The binder, a nanobody, covers a surface of a DNA repair protein from Enterobacterales made of strands rich in aromatic side chains, the loops around them, and an acidic stretch of helix.

Target sequence: MAFPSPARDFVAAPLSIDSLCNIYSPTVYLFRATHSSRLEAIKHGAVLVIDRALTPRDGSIIAAALNGEFQIVRYRTIPRVHLEKLDHPEQRLALTDEEIADNGAGICFGVVTHILNETAPLEQ

Starting nanobody: QVQLQESGGGLVAAGGSLRLSCAASGNFFRLILAGWYRQAPGKERELVASIYDNGRTKYADSVKGRFTISRDNAKNTVYLAMASLKPEDTAVYYCAANLARPLDRGQYFFDFRFYWGQGTQVTVSS

Predicted structure:
Amino acid sequence: MAFPSPARDFVAAPLSIDSLCNIYSPTVYLFRATHSSRLEAIKHGAVLVIDRALTPRDGSIIAAALNGEFQIVRYRTIPRVHLEKLDHPEQRLALTDEEIADNGAGICFGVVTHILNETAPLEQ
Amino acid sequence: QVQLQESGGGLVAAGGSLRLSCAASGNFFRLILAGWYRQAPGKERELVASIYDNGRTKYADSVKGRFTISRDNAKNTVYLAMASLKPEDTAVYYCAANLARPLDRGQYFFDFRFYWGQGTQVTVSS
């Protein structure tokens, strides 16, 4: 069985942070982190890429409205839907029965898909 | 800079209705999460209702079935329709929102900072 000759007309798409993170999608938002997380490797000042079209799954990092403030937290489904602080997973943030009924959709802004940490400053 | 301006408060008899409006102005792309909070004398400020730009809503248990939050994205305006008002609904009502700002080249920046209005008084008489 012969294969097509791929090299003649094949051009790999350019690799870019913009295309990898899908930042031009209308559901994708950028956020500059004001808090850090050691366990999730989020440095202060990191850029988080947040997609509002995604549904959280167990283990997702999400941006959620909690007590009148947005926070970056971990979404969990076991034993039941709840939120964890990123660096204190033993401390569960319980949802109300109504928030559990919609799987936290009423408080979720979106799912964090990418974290860009700056390990060395680019500007003086 | 972003400004939120509430309107529609006032005095109303128990069982009556009011409609609050919150108009946002300034250099931003869209209100993302917007809501109404209230504070009665001697009490802490509490969430009444909130709405995302995609239409998802949340209500306090005390107002479910009586209050409806809605929004007009073209006007950057958020509304609270209040029906079957009770004296315990008496409070100063505040509008609050987060927003997205446009960046060059079509990206959006989400601003976690809540912007607050000045408040509008709602008084429900028996």

Every structure and outcome here is a computed prediction, with no affinity measurement behind it. Numbering is sequential along each chain and follows no antibody scheme. Each mutant is built on and compared with the reference, the best design so far. Substituted residues are always the binder's, and the partners they contact are the target's.

What happens when Phe109 in CDR3, which rests against target Phe31 and Arg32, changes to Met?

Prediction: Computed binding goes up, and this mutant becomes the reference. Met109 contacts Leu30 and Phe31, while binder Arg30 gains a hydrogen bond to target Tyr29. A flexible chain may fit this strand more easily than a ring.

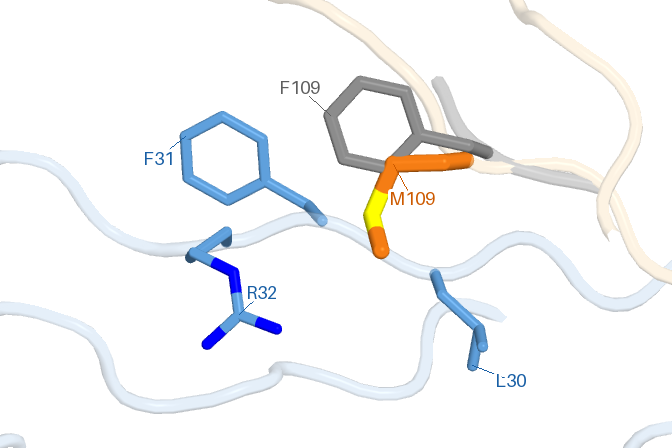
Phe109 to Met, with the old side chain gray, the new one orange, and target Leu30, Phe31 and Arg32 blue. Dashes in these pictures mark polar contacts in a single prediction; the text goes by what most predictions agree on, which may be fewer bonds.

What about Phe110 to Met with Phe112 to Ile? Both CDR3 rings touch target Phe31 and Phe70. Phe110 also meets Phe109 and forms a backbone hydrogen bond with Leu30, while Phe112 reaches Gln71.

Prediction: The pair is neutral and is not kept. Met110 retains its partners and adds Tyr29; Ile112 lies against Phe31 and Thr34. Nonaromatic hydrophobic chains seem acceptable here.

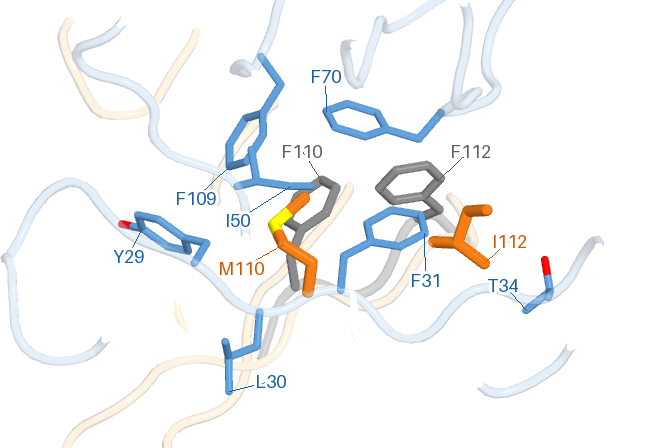
Phe110 to Met and Phe112 to Ile, near target Tyr29, Phe31, Thr34 and Phe70.

How does Ile32 to Val fare alongside Tyr52 to Phe? Ile32 in CDR1 touches target Tyr29 and Phe109, and Tyr52 in CDR2 touches Phe70 and Phe109.

Prediction: Computed binding hardly moves, so the reference stays. Val32 loses Tyr29, while Phe52 adds Gly106, Ile107 and Cys108. The loss and gain may cancel.

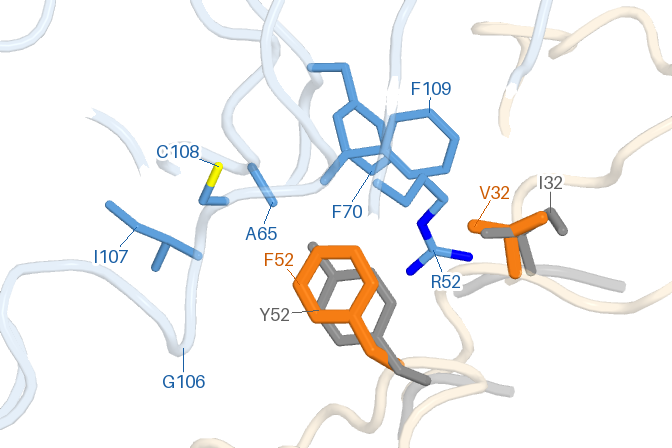
Ile32 to Val and Tyr52 to Phe, with target Phe70, Gly106 to Cys108, and Phe109.

What follows from Leu33 to Met with Tyr108 to Val? Leu33 in CDR1 meets target Phe70. Tyr108 in CDR3 lies against Tyr29 and forms a backbone hydrogen bond with Leu30.

Prediction: This mutant comes out behind. Met33 adds Ala65 and Val108 keeps both partners, but binder Arg30 loses its bond to target Tyr29. Valine may cover Tyr29 less well than a ring, though either substitution could be responsible.

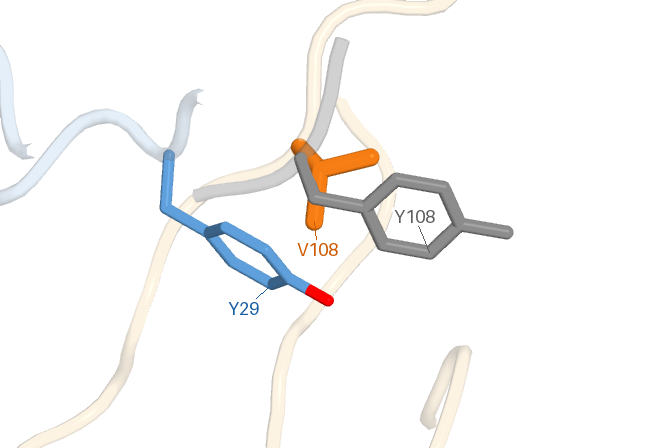
Tyr108 to Val, beside target Tyr29.

Suppose Tyr108 goes to Thr and Phe110 to Glu? Both bond to the backbone of target Leu30, with Tyr108 against Tyr29 and Phe110 among Phe31, Phe70 and Phe109.

Prediction: The combination is deleterious, and the binder cannot be placed reliably. Burying a carboxylate among aromatic rings is a plausible cause, although Thr108 may contribute.

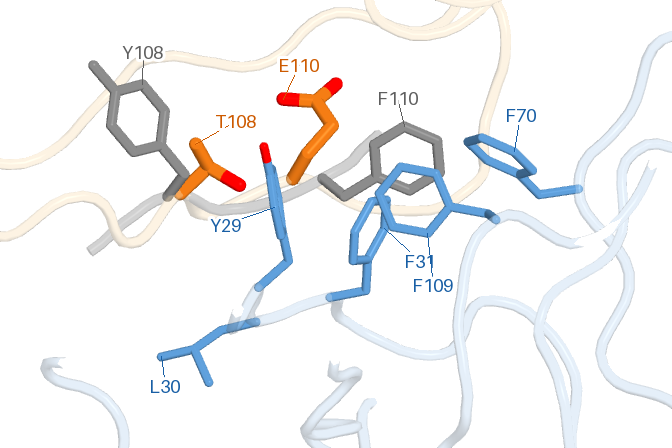
Tyr108 to Thr and Phe110 to Glu, with target Tyr29, Leu30, Phe31, Phe70 and Phe109.

What do Leu33 to Ile and Met109 to Leu do together? Leu33 touches target Phe70, and Met109 touches Leu30 and Phe31.

Prediction: Computed binding goes down, and no dependable binding geometry emerges. Both substitutions preserve hydrophobicity, so shape may matter, but there are no reliable contacts to show how.

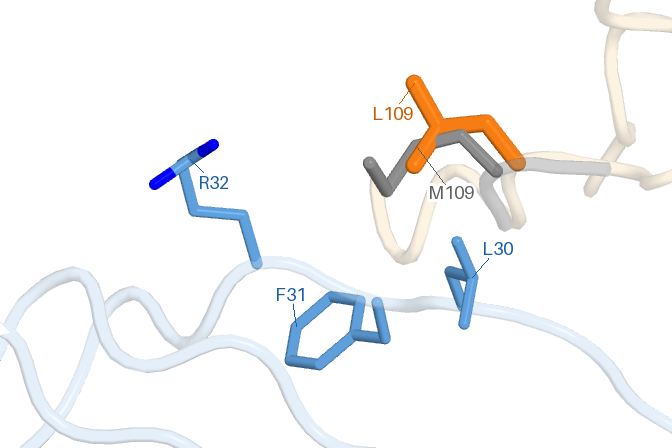
Met109 to Leu, near target Leu30, Phe31 and Arg32.

And Leu33 to Ala with Arg56 to Pro? Leu33 contacts target Phe70, while Arg56 in CDR2 forms a salt bridge with Asp102 and touches Gly106.

Prediction: The mutant falls behind, with its position on the target uncertain. Alanine offers less hydrophobic surface, and proline removes a charge and constrains the backbone; either could be costly.

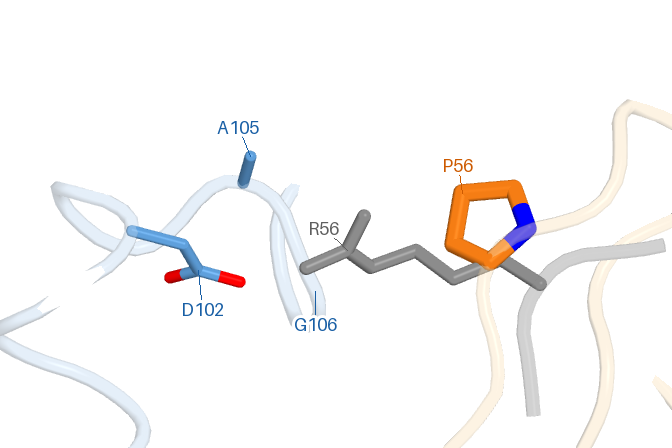
Arg56 to Pro, near target Asp102, Ala105 and Gly106.

What is the effect of Tyr108 to Phe alone, at the position that meets target Tyr29 and the Leu30 backbone?

Prediction: The substitution is neutral and is not adopted. Phe108 keeps both interactions, suggesting that the hydroxyl is dispensable.

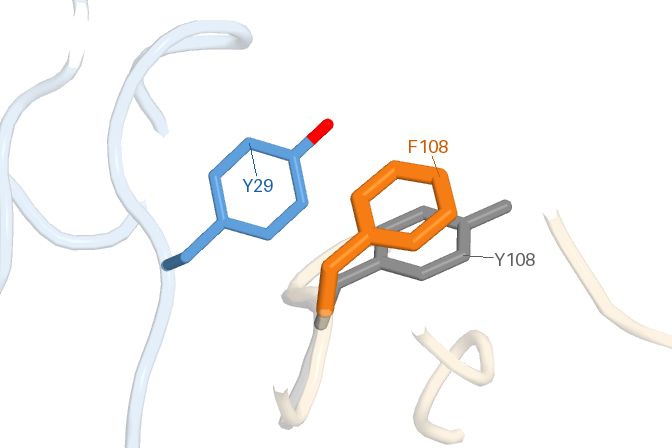
Tyr108 to Phe, beside target Tyr29.

How does Tyr52 to Phe behave with Phe110 to Leu? Both old rings contact target Phe70 and Phe109, and Phe110 also meets Phe31 and the Leu30 backbone.

Prediction: The pair is beneficial and enters the reference. Leu110 keeps its partners, Phe52 adds Gly106, Ile107 and Cys108, and binder Ile32 gains target Phe70. The hydrophobic cluster may fit together more closely. Phe52 was earlier part of a neutral pair, so it cannot take the credit alone.

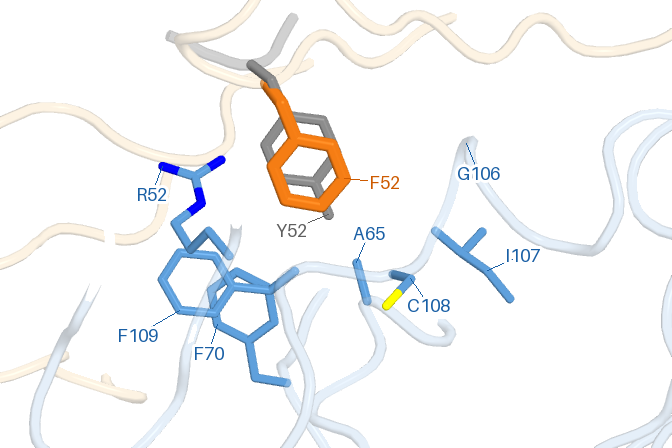
Tyr52 to Phe, with target Phe70, Gly106, Ile107, Cys108 and Phe109.

What comes of Ile32 to Leu with Asn98 to Tyr? Ile32 touches target Phe70 and Phe109, and Asn98 in CDR3 touches Phe70.

Prediction: Computed binding rises, and both are carried forward. Leu32 keeps the same partners. Tyr98 lies against Glu69 and Phe70 and hydrogen-bonds to the Phe70 backbone. Binder Leu33 and Leu47 gain contacts along target Asn67 to Glu69, while binder Met109 and Phe114 lose some. Tyrosine's reach and polar tip probably suit this edge.

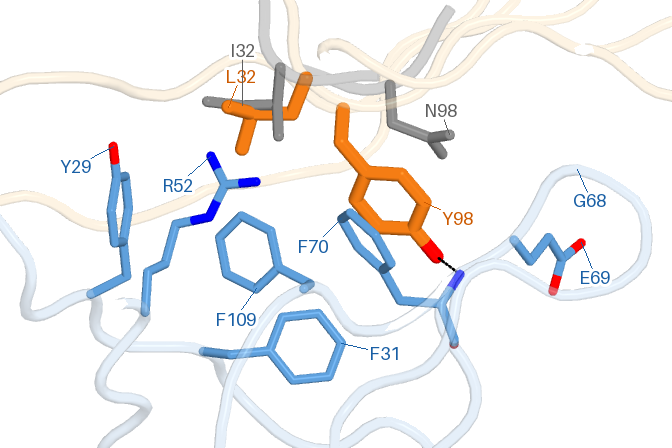
Ile32 to Leu and Asn98 to Tyr, near target Glu69, Phe70 and Phe109.

What if Ser50 goes to Gly and Tyr98 to Phe? Ser50 in CDR2 only grazes target Gly68, while Tyr98 contacts Glu69 and bonds to the Phe70 backbone.

Prediction: This mutant comes out far behind. Gly50 has no persistent partner, and Phe98 still touches Phe70 but loses Glu69 and the hydrogen bond. Contacts of binder Leu32, Leu33 and Tyr37 also shift. The missing hydroxyl is a likely cause, though glycine may loosen CDR2.

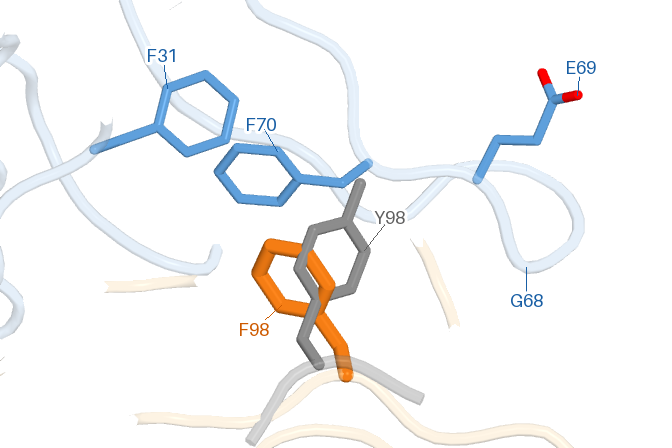
Tyr98 to Phe, with target Gly68, Glu69 and Phe70.

Where do Tyr108 to Glu and Leu110 to Ile lead? In the current model, Tyr108 brushes target Ile23 and Tyr24, while Leu110 contacts Tyr29 and the Leu30 backbone.

Prediction: Computed binding drops. Glu108 hydrogen-bonds to Tyr29 and Leu30, and Ile110 adds Phe31, Phe70 and Phe109. However, binder Leu32 loses target Phe70, and binder Phe52 and Asn54 lose Gly106. Local gains may come at the expense of the other loops.

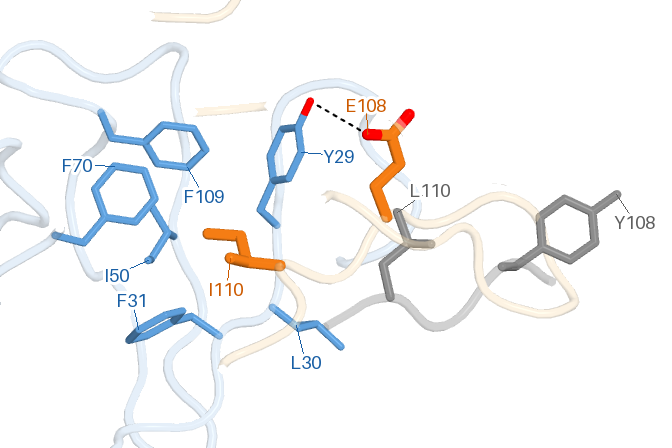
Tyr108 to Glu and Leu110 to Ile, with the old binder laid onto the new pose near target Tyr29, Phe31, Phe70 and Phe109.

What about Asn54 to Asp with Phe112 to Tyr? Asn54 in CDR2 bonds to the backbone of target Gly106. Phe112 here contacts Tyr29, Phe31, Ile50, Phe70, Phe109 and the Leu30 backbone.

Prediction: The mutant comes out ahead and replaces the reference. Asp54 lies at the edge of contact with Arg52, and Tyr112 rests on Phe31 and Thr34. Binder Arg56 gains a bond to the target Ala105 backbone but approaches the like-charged Arg52. Asp54 might ease that repulsion, but with binder Leu32 and Phe52 also losing contacts, the gain is not clearly explained.

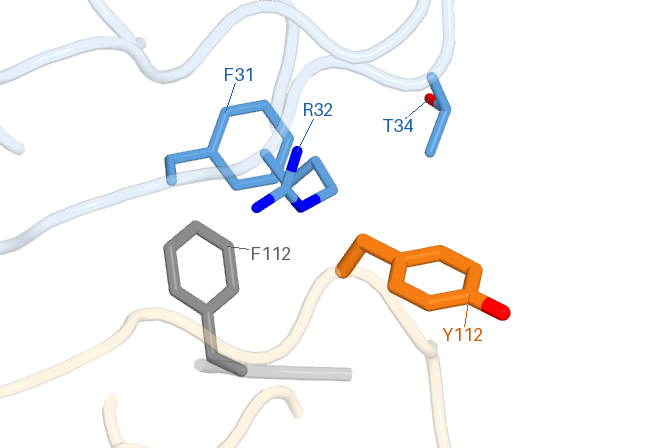
Phe112 to Tyr, with the old binder laid onto the new pose near target Phe31, Arg32 and Thr34.

How do Arg56 to Phe and Arg105 to Gly fare? Arg56 sits near target Arg52, touches Gly106 and bonds to the backbones of Ala105 and Cys108. Arg105 in CDR3 lies against Tyr24.

Prediction: The pair is strongly deleterious. Phe56 keeps only Gly106, and Gly105 scarcely reaches Tyr24. The lost hydrogen bonds and side-chain contact probably outweigh any relief of repulsion.

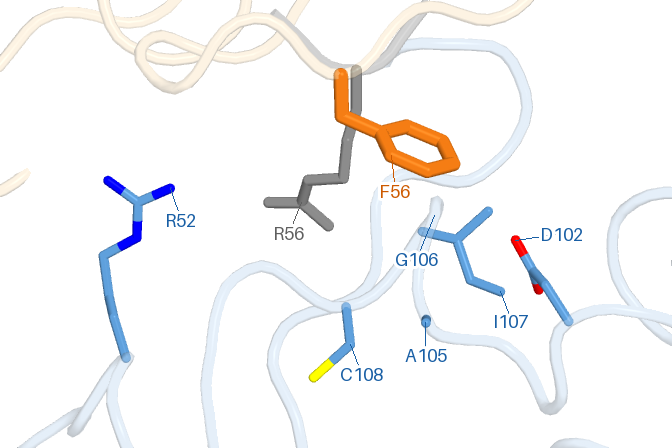
Arg56 to Phe, with target Arg52, Ala105, Gly106 and Cys108.

What results from Phe29 to Ser, Arg30 to Ser and Leu31 to Ile in CDR1, plus Pro102 to Arg in CDR3? None of these residues now contacts the target consistently.

Prediction: Computed binding goes up, and all the substitutions are kept. The new residues also lack lasting partners, and binder Leu33 loses target Ala65. Contacts do not explain this result; an effect on loop shape is possible.

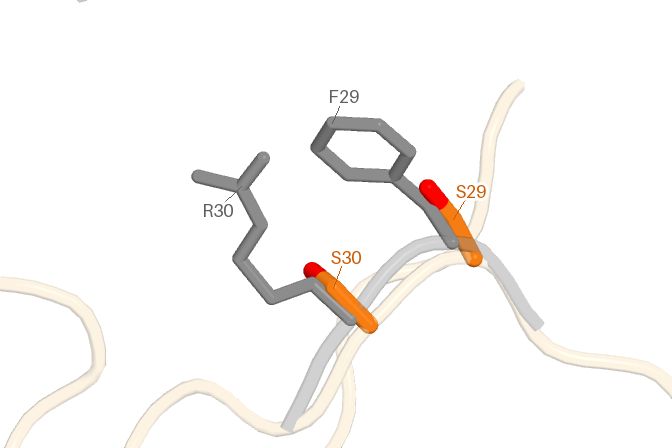
Phe29 to Ser and Arg30 to Ser, with no target residue close enough to draw.

What happens with Arg56 to Leu, Arg105 to Trp, Tyr112 to Thr and Phe114 to Asn? Arg56 bonds to the backbones of target Ala105 and Cys108, Arg105 touches Tyr24, Tyr112 meets Phe31 and Thr34, and Phe114 meets Glu69.

Prediction: Computed binding falls sharply. Leu56 keeps only Gly106, Trp105 retains Tyr24, Thr112 adds Arg32, and Asn114 just skims Gly68 and Glu69. Losing the Arg56 hydrogen bonds is again a suspect, though the substitutions cannot be separated.

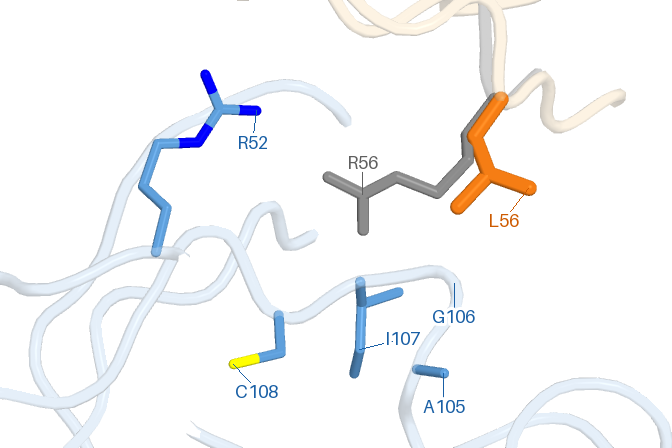
Arg56 to Leu, with target Arg52, Ala105, Gly106 and Cys108.

The best design overall is the reference that gained Ser29, Ser30, Ile31 and Arg102, and it also carries Leu32, Phe52, Asp54, Tyr98, Met109, Leu110 and Tyr112. It comes out far ahead of the start in the prediction, with a confidently modelled interface.

Final nanobody: QVQLQESGGGLVAAGGSLRLSCAASGNFSSILLAGWYRQAPGKERELVASIFDDGRTKYADSVKGRFTISRDNAKNTVYLAMASLKPEDTAVYYCAAYLARRLDRGQYMLDYRFYWGQGTQVTVSS

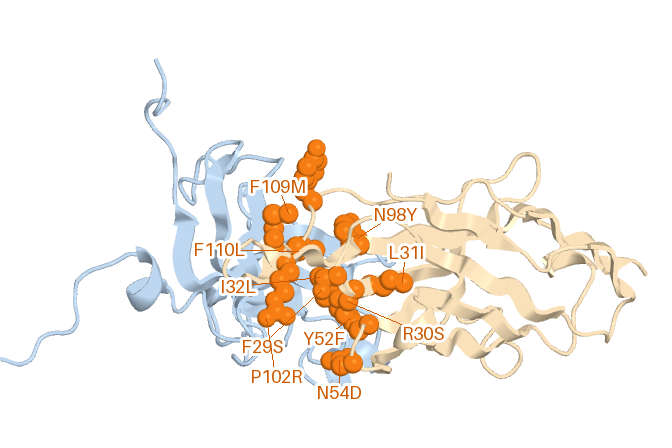
The final complex, with the target pale blue, the binder pale orange, and side chains that differ from the start as orange spheres.

For this target, the predictions favor hydrophobic side chains over its Tyr29, Phe31, Phe70 and Phe109, supplied by binder Leu32, Leu33, Phe52, Leu110 and Tyr112. They favor an aromatic ring at binder position 108, with positions 108 and 110 bonding to the target Leu30 backbone. Around this core, they favor hydrogen-bond donors for the target's backbone: binder Tyr98 for Phe70, and binder Arg56 for Ala105 and Cys108. Salt bridges from binder Asp53, Lys58 and Lys64 to target Arg52, Glu99 and Glu98, respectively, appear in both the starting and final models, but their value is untested.

The predictions argue against acidic residues at binder positions 108 and 110, removing the Tyr98 hydroxyl, and replacing Leu33 or Arg56. Each of these warnings comes from combined substitutions, so it marks a risk rather than an isolated cause.